The target is an importin N-terminal domain-containing protein from jawed vertebrates, or one domain of it: MPAIMTMLADHAARQLLDFSQKLDINLLDNVVNCLYHGEGAQQRMAQEVLTHLKEHPDAWTRVDTILEFSQNMNTKYYGLQILENVIKTRWKILPRNQCEVVKHRKQSM

The starting design is a 92-residue minibinder: SKKKKKKKKKEEEEEEEEEEEEEGSREYLKRLLKYALKVLKEMKKVNPKRYFRYLKRFIKLLDEIDDDELAEEVKKAFKKQEIKAEIELKNN

This is the structural model for those sequences.
Amino acid sequence: MPAIMTMLADHAARQLLDFSQKLDINLLDNVVNCLYHGEGAQQRMAQEVLTHLKEHPDAWTRVDTILEFSQNMNTKYYGLQILENVIKTRWKILPRNQCEVVKHRKQSM
Amino acid sequence: SKKKKKKKKKEEEEEEEEEEEEEGSREYLKRLLKYALKVLKEMKKVNPKRYFRYLKRFIKLLDEIDDDELAEEVKKAFKKQEIKAEIELKNN
Repeated sequence: MPAIMTMLADHAARQLLDFSQKLDINLLDNVVNCLYHGEGAQQRMAQEVLTHLKEHPDAWTRVDTILEFSQNMNTKYYGLQILENVIKTRWKILPRNQCEVVKHRKQSM
Repeated sequence: SKKKKKKKKKEEEEEEEEEEEEEGSREYLKRLLKYALKVLKEMKKVNPKRYFRYLKRFIKLLDEIDDDELAEEVKKAFKKQEIKAEIELKNN
């Protein structure tokens, strides 16, 4: 495998998985394009990066940026997959009574 | 009456504090689902099969959440979009 492709995959992984920085949506779109239109090693690396990002515990904080600002529908579809994971893992563990008394905070205090 | 009112008011304030923290996360979730519906509207135009697959998956996930008013609200919205889209495809 060429060293240039390995270096680009490492850069994409480091940038996209660094939740201390703003999401580079153009880089994410490029990685998604590699999954759909790349060859062999490029596709495998794109799949690995996207899987690690989707499984990251902070991935839910990226979904609004992905769904609103991506210029690539395949990237937006990827955002929907993250949203599914958010529903599975975060929604079900929230206390139910807190979810059901939403309007009391808005009224007077 | 005054004792009961004061005790009830104190308990409501505690619930509001817990709700405020959870509402931040749940307000974000509600906004995400709003964006998801916009994306699904575009998906319907280019890949109706995938659109229906995502709608059904979201409805199933929300249906597994019992006794949750927001989940029911969102599930109803997704079901409404599914019915509307089925009618549109039948008329095409």

The site is mostly helical. Target W60, V63, L67, Y77, L80, L83, I87 and W91 offer a nonpolar surface, bordered by acidic D64, E68 and E84 and a loop from L94 to N97. The binder covers it mainly with its first two helices, while the start of its third meets target W91. All structures and outcomes here come from computer prediction, and none is measured.

The first mutant combines E18I, E20D and E42Y. Binder E18 has no stable contact, E20 rests against target R105, and E42 grazes target M73. Predicted engagement of the target wanes sharply. The shorter D20 no longer reaches R105, I18 finds no partner, and Y42 still only grazes M73. The binder also shifts, loosening its Y28 from target W60 and T61, which may add to the cost.

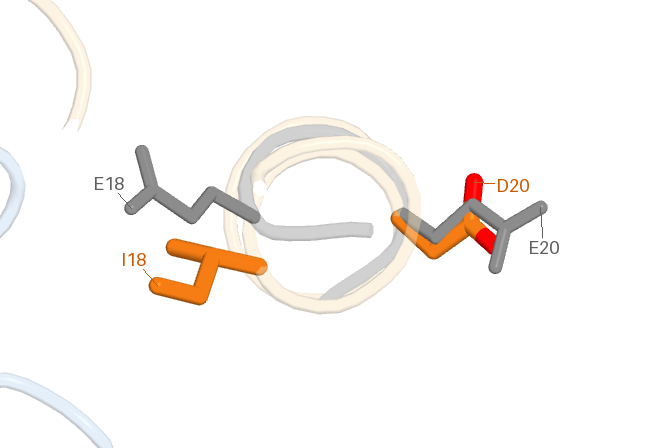
E20D and E18I, with the old binder overlaid on the new pose, old side chains gray and new ones orange; target residues, blue in close-ups, are too distant to appear. Each close-up shows one of several predicted models, with close polar atoms joined by dashes; a bond that most other predictions lack is treated as absent in the text.

Next come L29I, R57Y and L61T. Binder L29 touches target W91, R57 forms a salt bridge with target E84, and L61 lies against target E84, I87 and K88. This variant is expected to lose much of its affinity. Although I29 adds target W60 and V86, T61 leaves E84 and Y57 only brushes it. Tyrosine cannot replace arginine's charge, so the broken bridge is a plausible cause.

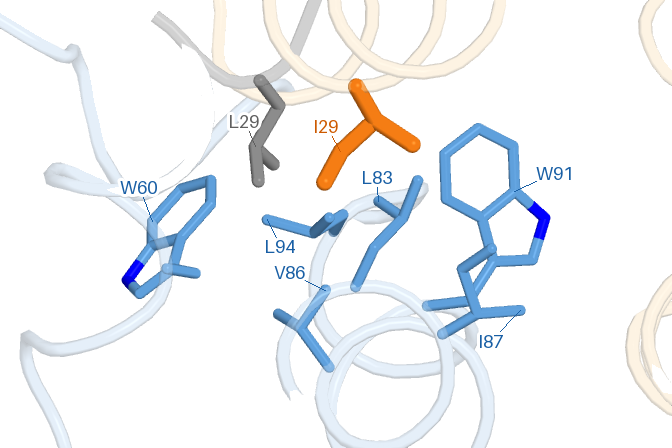
L29I among target W60, L83, V86, I87, W91 and L94.

In another mutant, L32M, R50F and L70V alter residues that touch, respectively, target V63, D64 and L83; target Y77; and target W91. With these edits, the modelled binder holds the target more loosely. All the new side chains keep the old partners, so the contacts do not explain the loss.

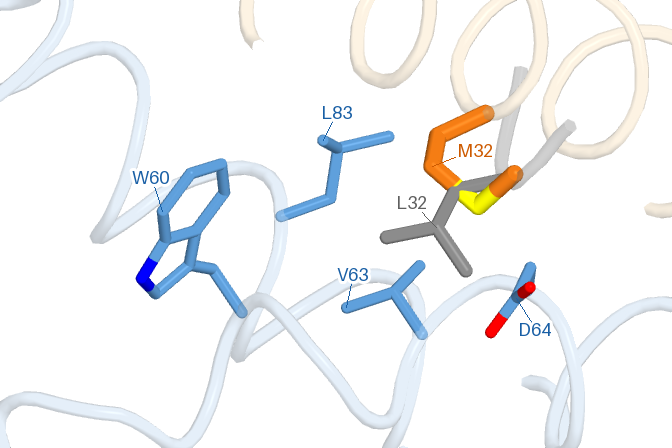
L32M beside target W60, V63, D64 and L83.

Y28H is then tried with L61F and L70V. Binder Y28 lies against target W60, T61 and D64 and hydrogen-bonds to them, L61 meets target E84, I87 and K88, and L70 meets target W91. Predicted affinity probably sinks far below the running best, still the starting design. No reliable binding arrangement emerges, so new contacts cannot be read. Disturbing several separate patches at once may be too much.

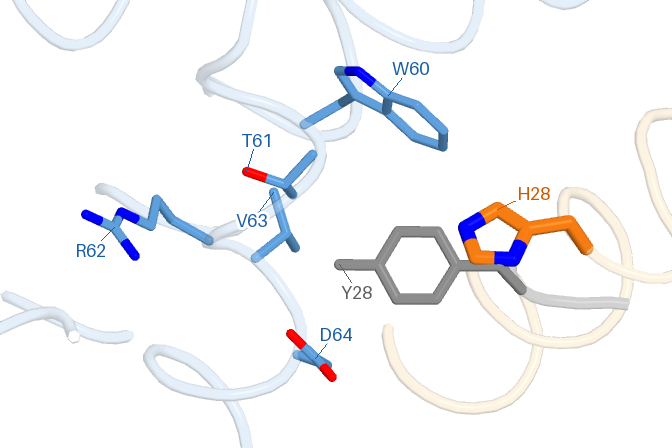
Y28H, overlaid on the earlier design's pose, near target W60, T61 and D64.

The following mutant carries E16K, L40M and R57I. Binder E16 has no lasting partner, L40 touches target L80, and R57 pairs with target E84. Computed engagement falls steeply. K16 makes no steady contact, M40 loses L80, and I57 touches E84 without balancing its charge. The pose moves as well, but this further loss without R57 suggests that the salt bridge matters.

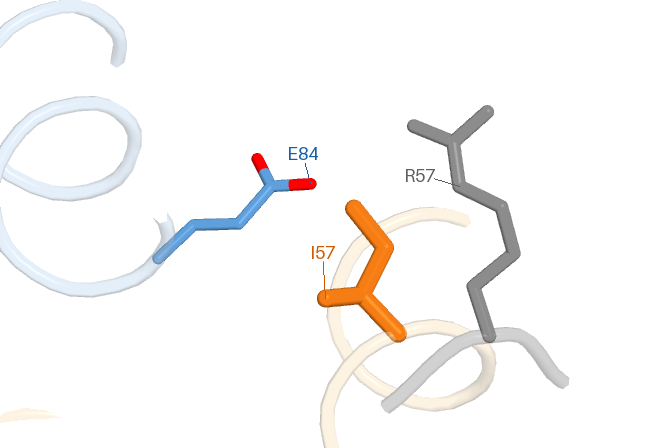
R57I beside target E84, with the old binder overlaid on the new pose.

Now consider Y28L, A36E and R50Y. Binder Y28 bonds to the target's W60, T61 and D64 patch, A36 sits lightly against target L67, L80 and L83, and R50 touches target Y77. The prediction is that this variant will lose a great deal of affinity, and its placement on the target is uncertain. Burying a glutamate among leucines is a likely problem, since the charge would give up water without gaining a partner.

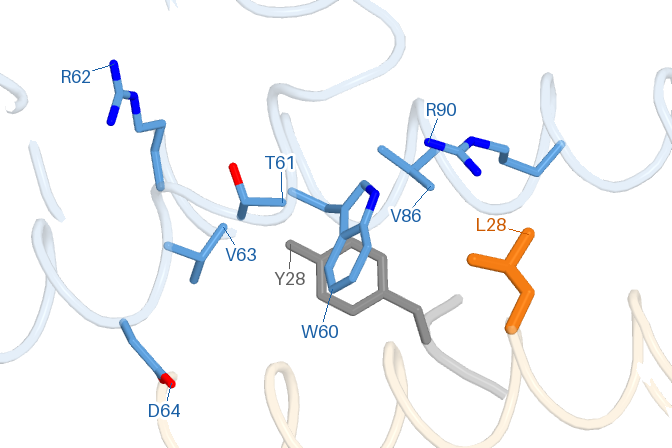
Y28L near target W60, T61, V63 and D64.

Y28N, E64D and D66Q follow. Besides the hydrogen bonds of binder Y28, these positions supply a salt bridge from E64 to target K92 and a backbone hydrogen bond from D66 to target R96. Once the edits are made, the binder is predicted to bind more loosely. In a shifted pose, N28 merely skims target W60, and binder D64 and Q66 have no steady partners. The shorter side chains at 28 and 64 may lack the necessary reach.

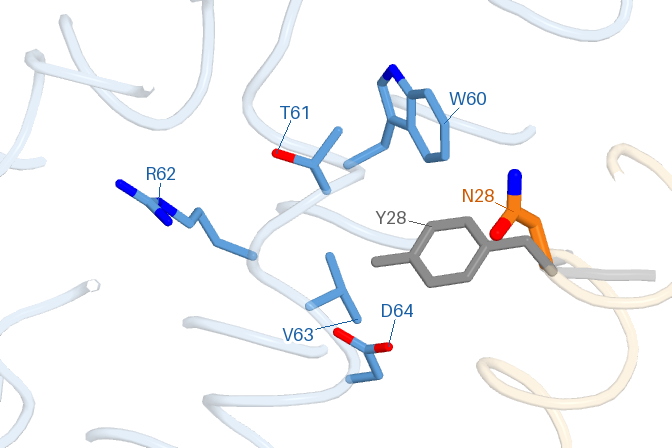
Y28N near target W60, T61 and D64.

The next mutant has E23D, E69L and L70Q. Binder E23 grazes target V101 and V102, E69 has no stable contact, and L70 touches target W91. Its modelled affinity probably drops below the running best. L69 takes up contact with W91, but Q70 and D23 are unengaged, and binder Y28 loses backbone hydrogen bonds as the pose moves. Polar glutamine is probably a poor substitute for leucine beside a tryptophan ring.

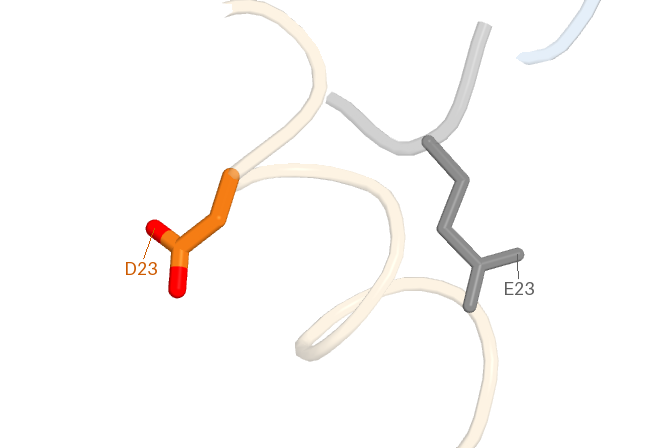
E23D, with the old binder overlaid on the new pose and no target residue near enough to draw.

Y28R, Y54A and L61A are tested together. Binder Y28 bonds to target W60, T61 and D64, Y54 covers target L80 and E84, and L61 meets target E84, I87 and K88. Predicted engagement intensifies, and this mutant becomes the running best, with all three edits carried forward. R28 lies along W60 and T61, A54 brushes target Y77, and A61 retains I87 and K88. The binder resettles, and its R26 hydrogen-bonds to the backbone of target W91 and K92. Trimming bulky side chains may let the helices seat better, while arginine offers reach and a charge suited to the nearby acid, but no edit can be credited alone.

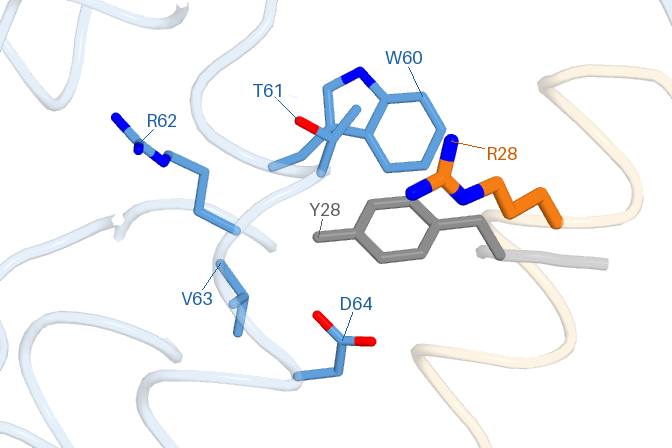
Y28R beside target W60, T61 and D64.

On this new background come E18Y, K60D and E64Y, at binder positions that currently have no steady target contact. The variant is expected to lose affinity by a wide margin. Y64 reaches target K88, while Y18 and D60 stay unengaged. The pose changes and binder R26 loses its new backbone hydrogen bonds, which may outweigh the contacts gained.

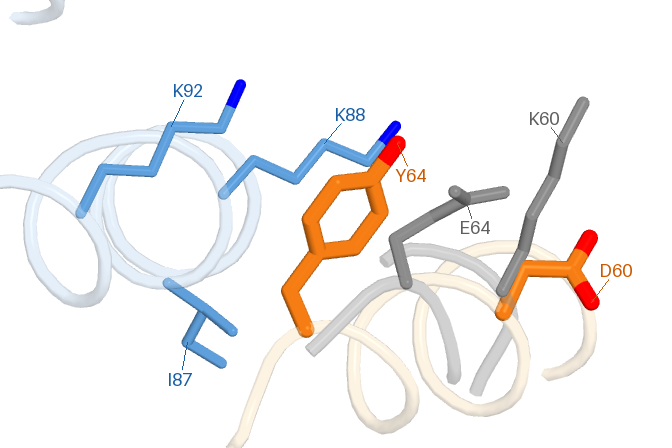
E64Y and K60D near target I87, K88 and K92.

Another mutant combines E23S, A61P and D68N. Binder E23 skims target Q98, A61 touches target I87 and K88, and D68 hydrogen-bonds to target W91. With these edits in place, computed binding is much looser. P61 keeps alanine's partners, but S23 and N68 have none. Proline lacks the backbone NH that a helix needs, and asparagine accepts hydrogen bonds less strongly than aspartate, so either could contribute.

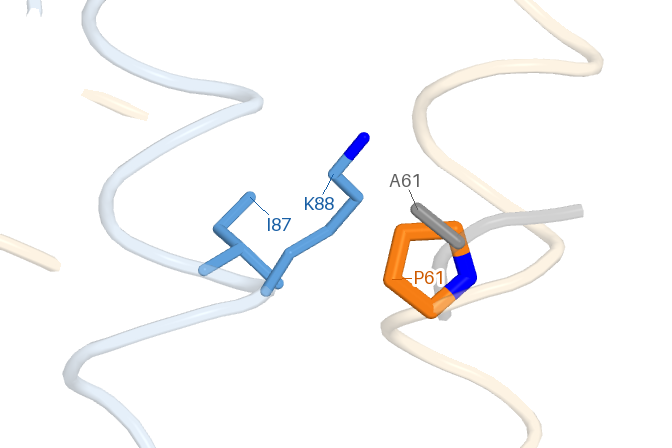
A61P against target I87 and K88.

L32Y, R50K and A71N come next. Binder L32 nestles among target W60, V63, D64 and L83. R50 now hydrogen-bonds to target Y36 and N74 while touching Y77, and A71 meets target W91. Predicted affinity probably ends up far below the running best. Y32 keeps its neighbours in a shifted pose, K50 retains only Y77, and N71 leaves W91. Lysine apparently cannot reproduce the bonds of arginine's broad, flat tip, despite having the same charge.

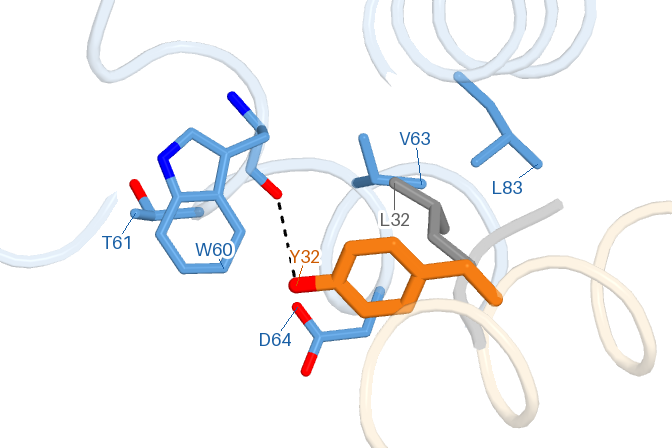
L32Y among target W60, V63, D64 and L83, with the old binder overlaid on the new pose.

The following set is E22Q, A36Y and E69Q. Binder E22 grazes target Q98, A36 lightly meets target L67, L80 and L83, and E69 has no lasting partner. Modelled engagement weakens greatly. Q22 brushes target V102, Q69 stays free, and Y36 presses against those leucines as the binder moves. Together with the A36E mutant, this suggests that binder position 36 has little room: a large side chain may add contact while wedging the surfaces apart.

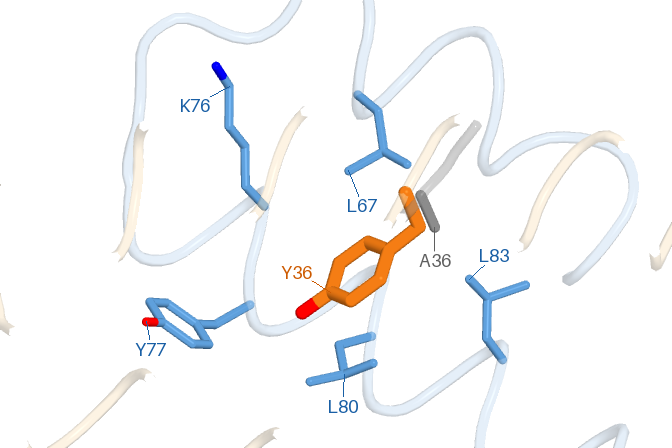
A36Y against target L67, K76, Y77, L80 and L83.

E18Y, E21V and F58I are then combined. Binder E18 has no stable contact, E21 skims target C99, and F58 lies against target L80, L83, E84 and I87. This variant is predicted to gain affinity, and it becomes the running best with all three edits retained. Y18 remains unengaged, V21 grazes target Q98, and I58 only brushes L80 and I87. The gain seems to arise elsewhere as the pose adjusts: binder S25 meets target N97, R26 meets target L94, and E27 forms a backbone-to-backbone hydrogen bond with target R96. Less bulk at 58 may permit this, although the edits are not tested separately.

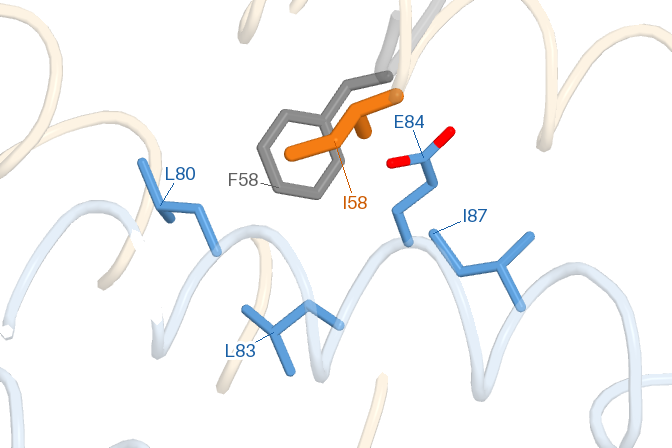
F58I near target L80, L83, E84 and I87.

From there, the next mutant adds E17L, S25L and E64Y. Binder E17 has no steady partner, S25 touches target N97, and E64 grazes target K92. Once these are introduced, the binder is expected to hold less tightly. L17 reaches target C99 and V102, Y64 meets target K88, and L25 spreads over target W60, W91, L94, P95 and Q98. However, binder R26 loses W91 and L94, including a hydrogen bond to L94's backbone, so leucine may be displacing a more useful neighbour.

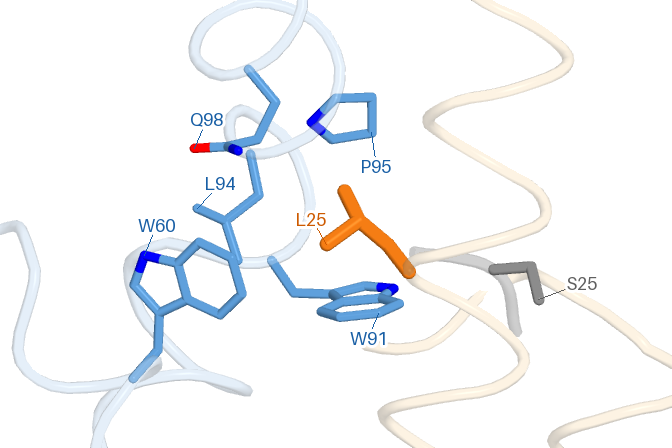
S25L among target W60, W91, L94, P95 and Q98, with the old binder overlaid on the new pose.

S25L is also tried with E22S and M43I. Binder S25 touches target N97, E22 is unengaged, and M43 spans target M73, K76 and Y77. Computed affinity probably slips below the running best. S22 skims target P95, L25 meets target W60, L94 and P95, and the shorter, branched I43 keeps only Y77. Binder R26 loses the same contacts again, strengthening the case for a small residue at 25.

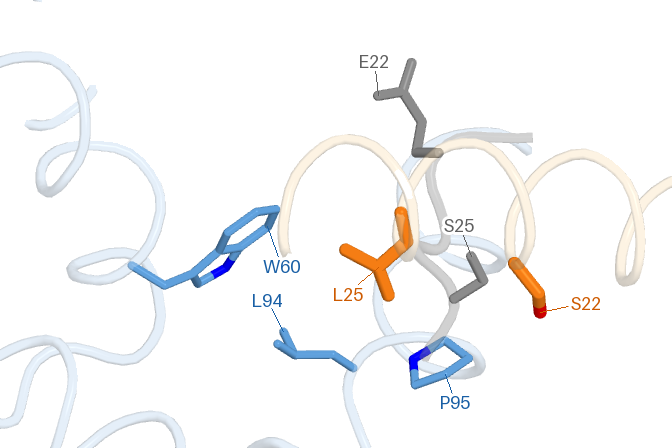
S25L and E22S near target W60, L94 and P95, with the old binder overlaid on the new pose.

Another mutant brings together E17L, L32M and K90L. Binder E17 and K90 have no stable contacts, whereas L32 touches target W60, V63, D64 and L83. Predicted engagement declines. L17 finds target V102, L90 finds nothing, and M32 loses L83. The pose shifts, loosening binder S25 and R26 from the target loop. Every mutant replacing L32 has fared worse, hinting that leucine's shape suits this pocket.

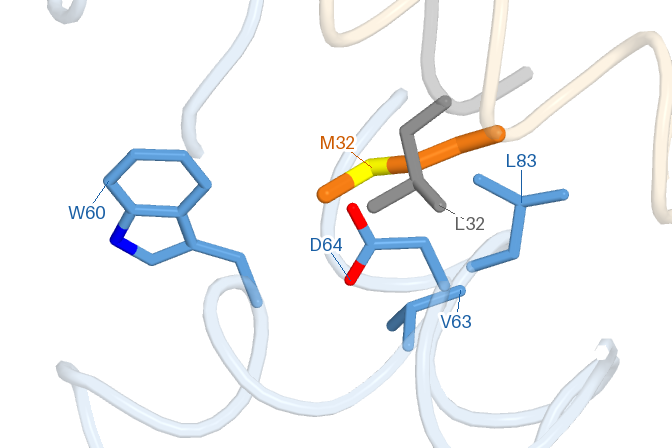
L32M near target W60, V63, D64 and L83.

Y35L, A71L and E82H follow. Binder Y35 rests against target D64 and L67, A71 touches target W91, and E82 has no lasting partner. This variant is expected to lose affinity. L35 keeps tyrosine's partners and adds target E68, L71 stays on W91, and H82 is unengaged. These contacts do not explain the decline, but the binder moves, and its S25 and R26 lose their hold on target N97 and L94.

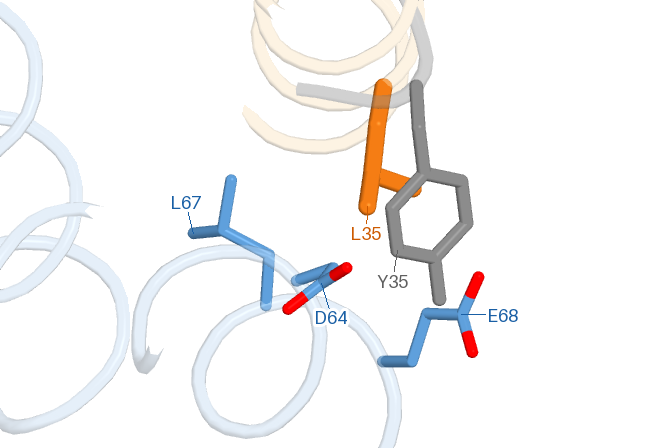
Y35L beside target D64, L67 and E68.

The best design overall carries E18Y, E21V, Y28R, Y54A, F58I and L61A. It is predicted to bind far better than the start, with a confidently modelled interface: SKKKKKKKKKEEEEEEEYEEVEEGSRERLKRLLKYALKVLKEMKKVNPKRYFRALKRIIKALDEIDDDELAEEVKKAFKKQEIKAEIELKNN

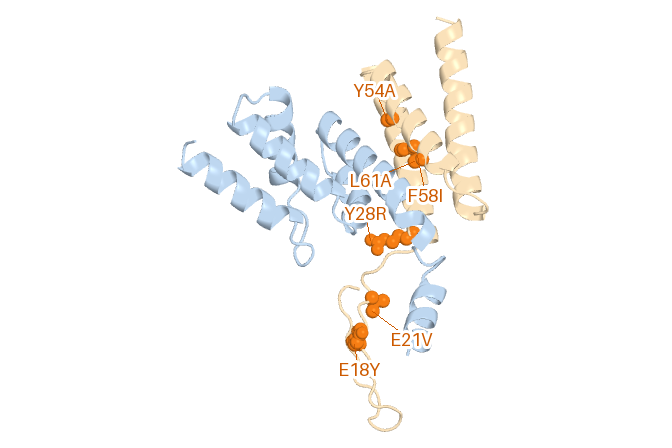
The final complex, with the target pale blue, the binder pale orange and side chains that differ from the start as orange spheres.

Because the edits come in groups, preferences at single positions remain inferences. For this target, the predictions favor a nonpolar core of moderate bulk: binder L29, L32, L33, V39, L40 and L62 across target W60, V63, L67, L80, L83, I87 and W91, with flexible M43 reaching target M73, K76 and Y77. They favor alanine at binder 36, 54 and 61, and isoleucine at 58. Around target W91, they favor nonpolar binder I65, L70 and A71, with D68 as a hydrogen-bond partner.

At the rim, the predictions favor binder arginines: R28 at target W60 and T61, R50 at target Y36 and N74, and R57 paired with target E84. They also favor a small binder residue at 25, leaving R26 and E27 free to hydrogen-bond with the target backbone from L94 to R96. They disfavor charge or bulk at binder 36, proline at 61, polar replacements at 70 and 71, and added nonpolar contacts that come at the expense of the hold on the target loop.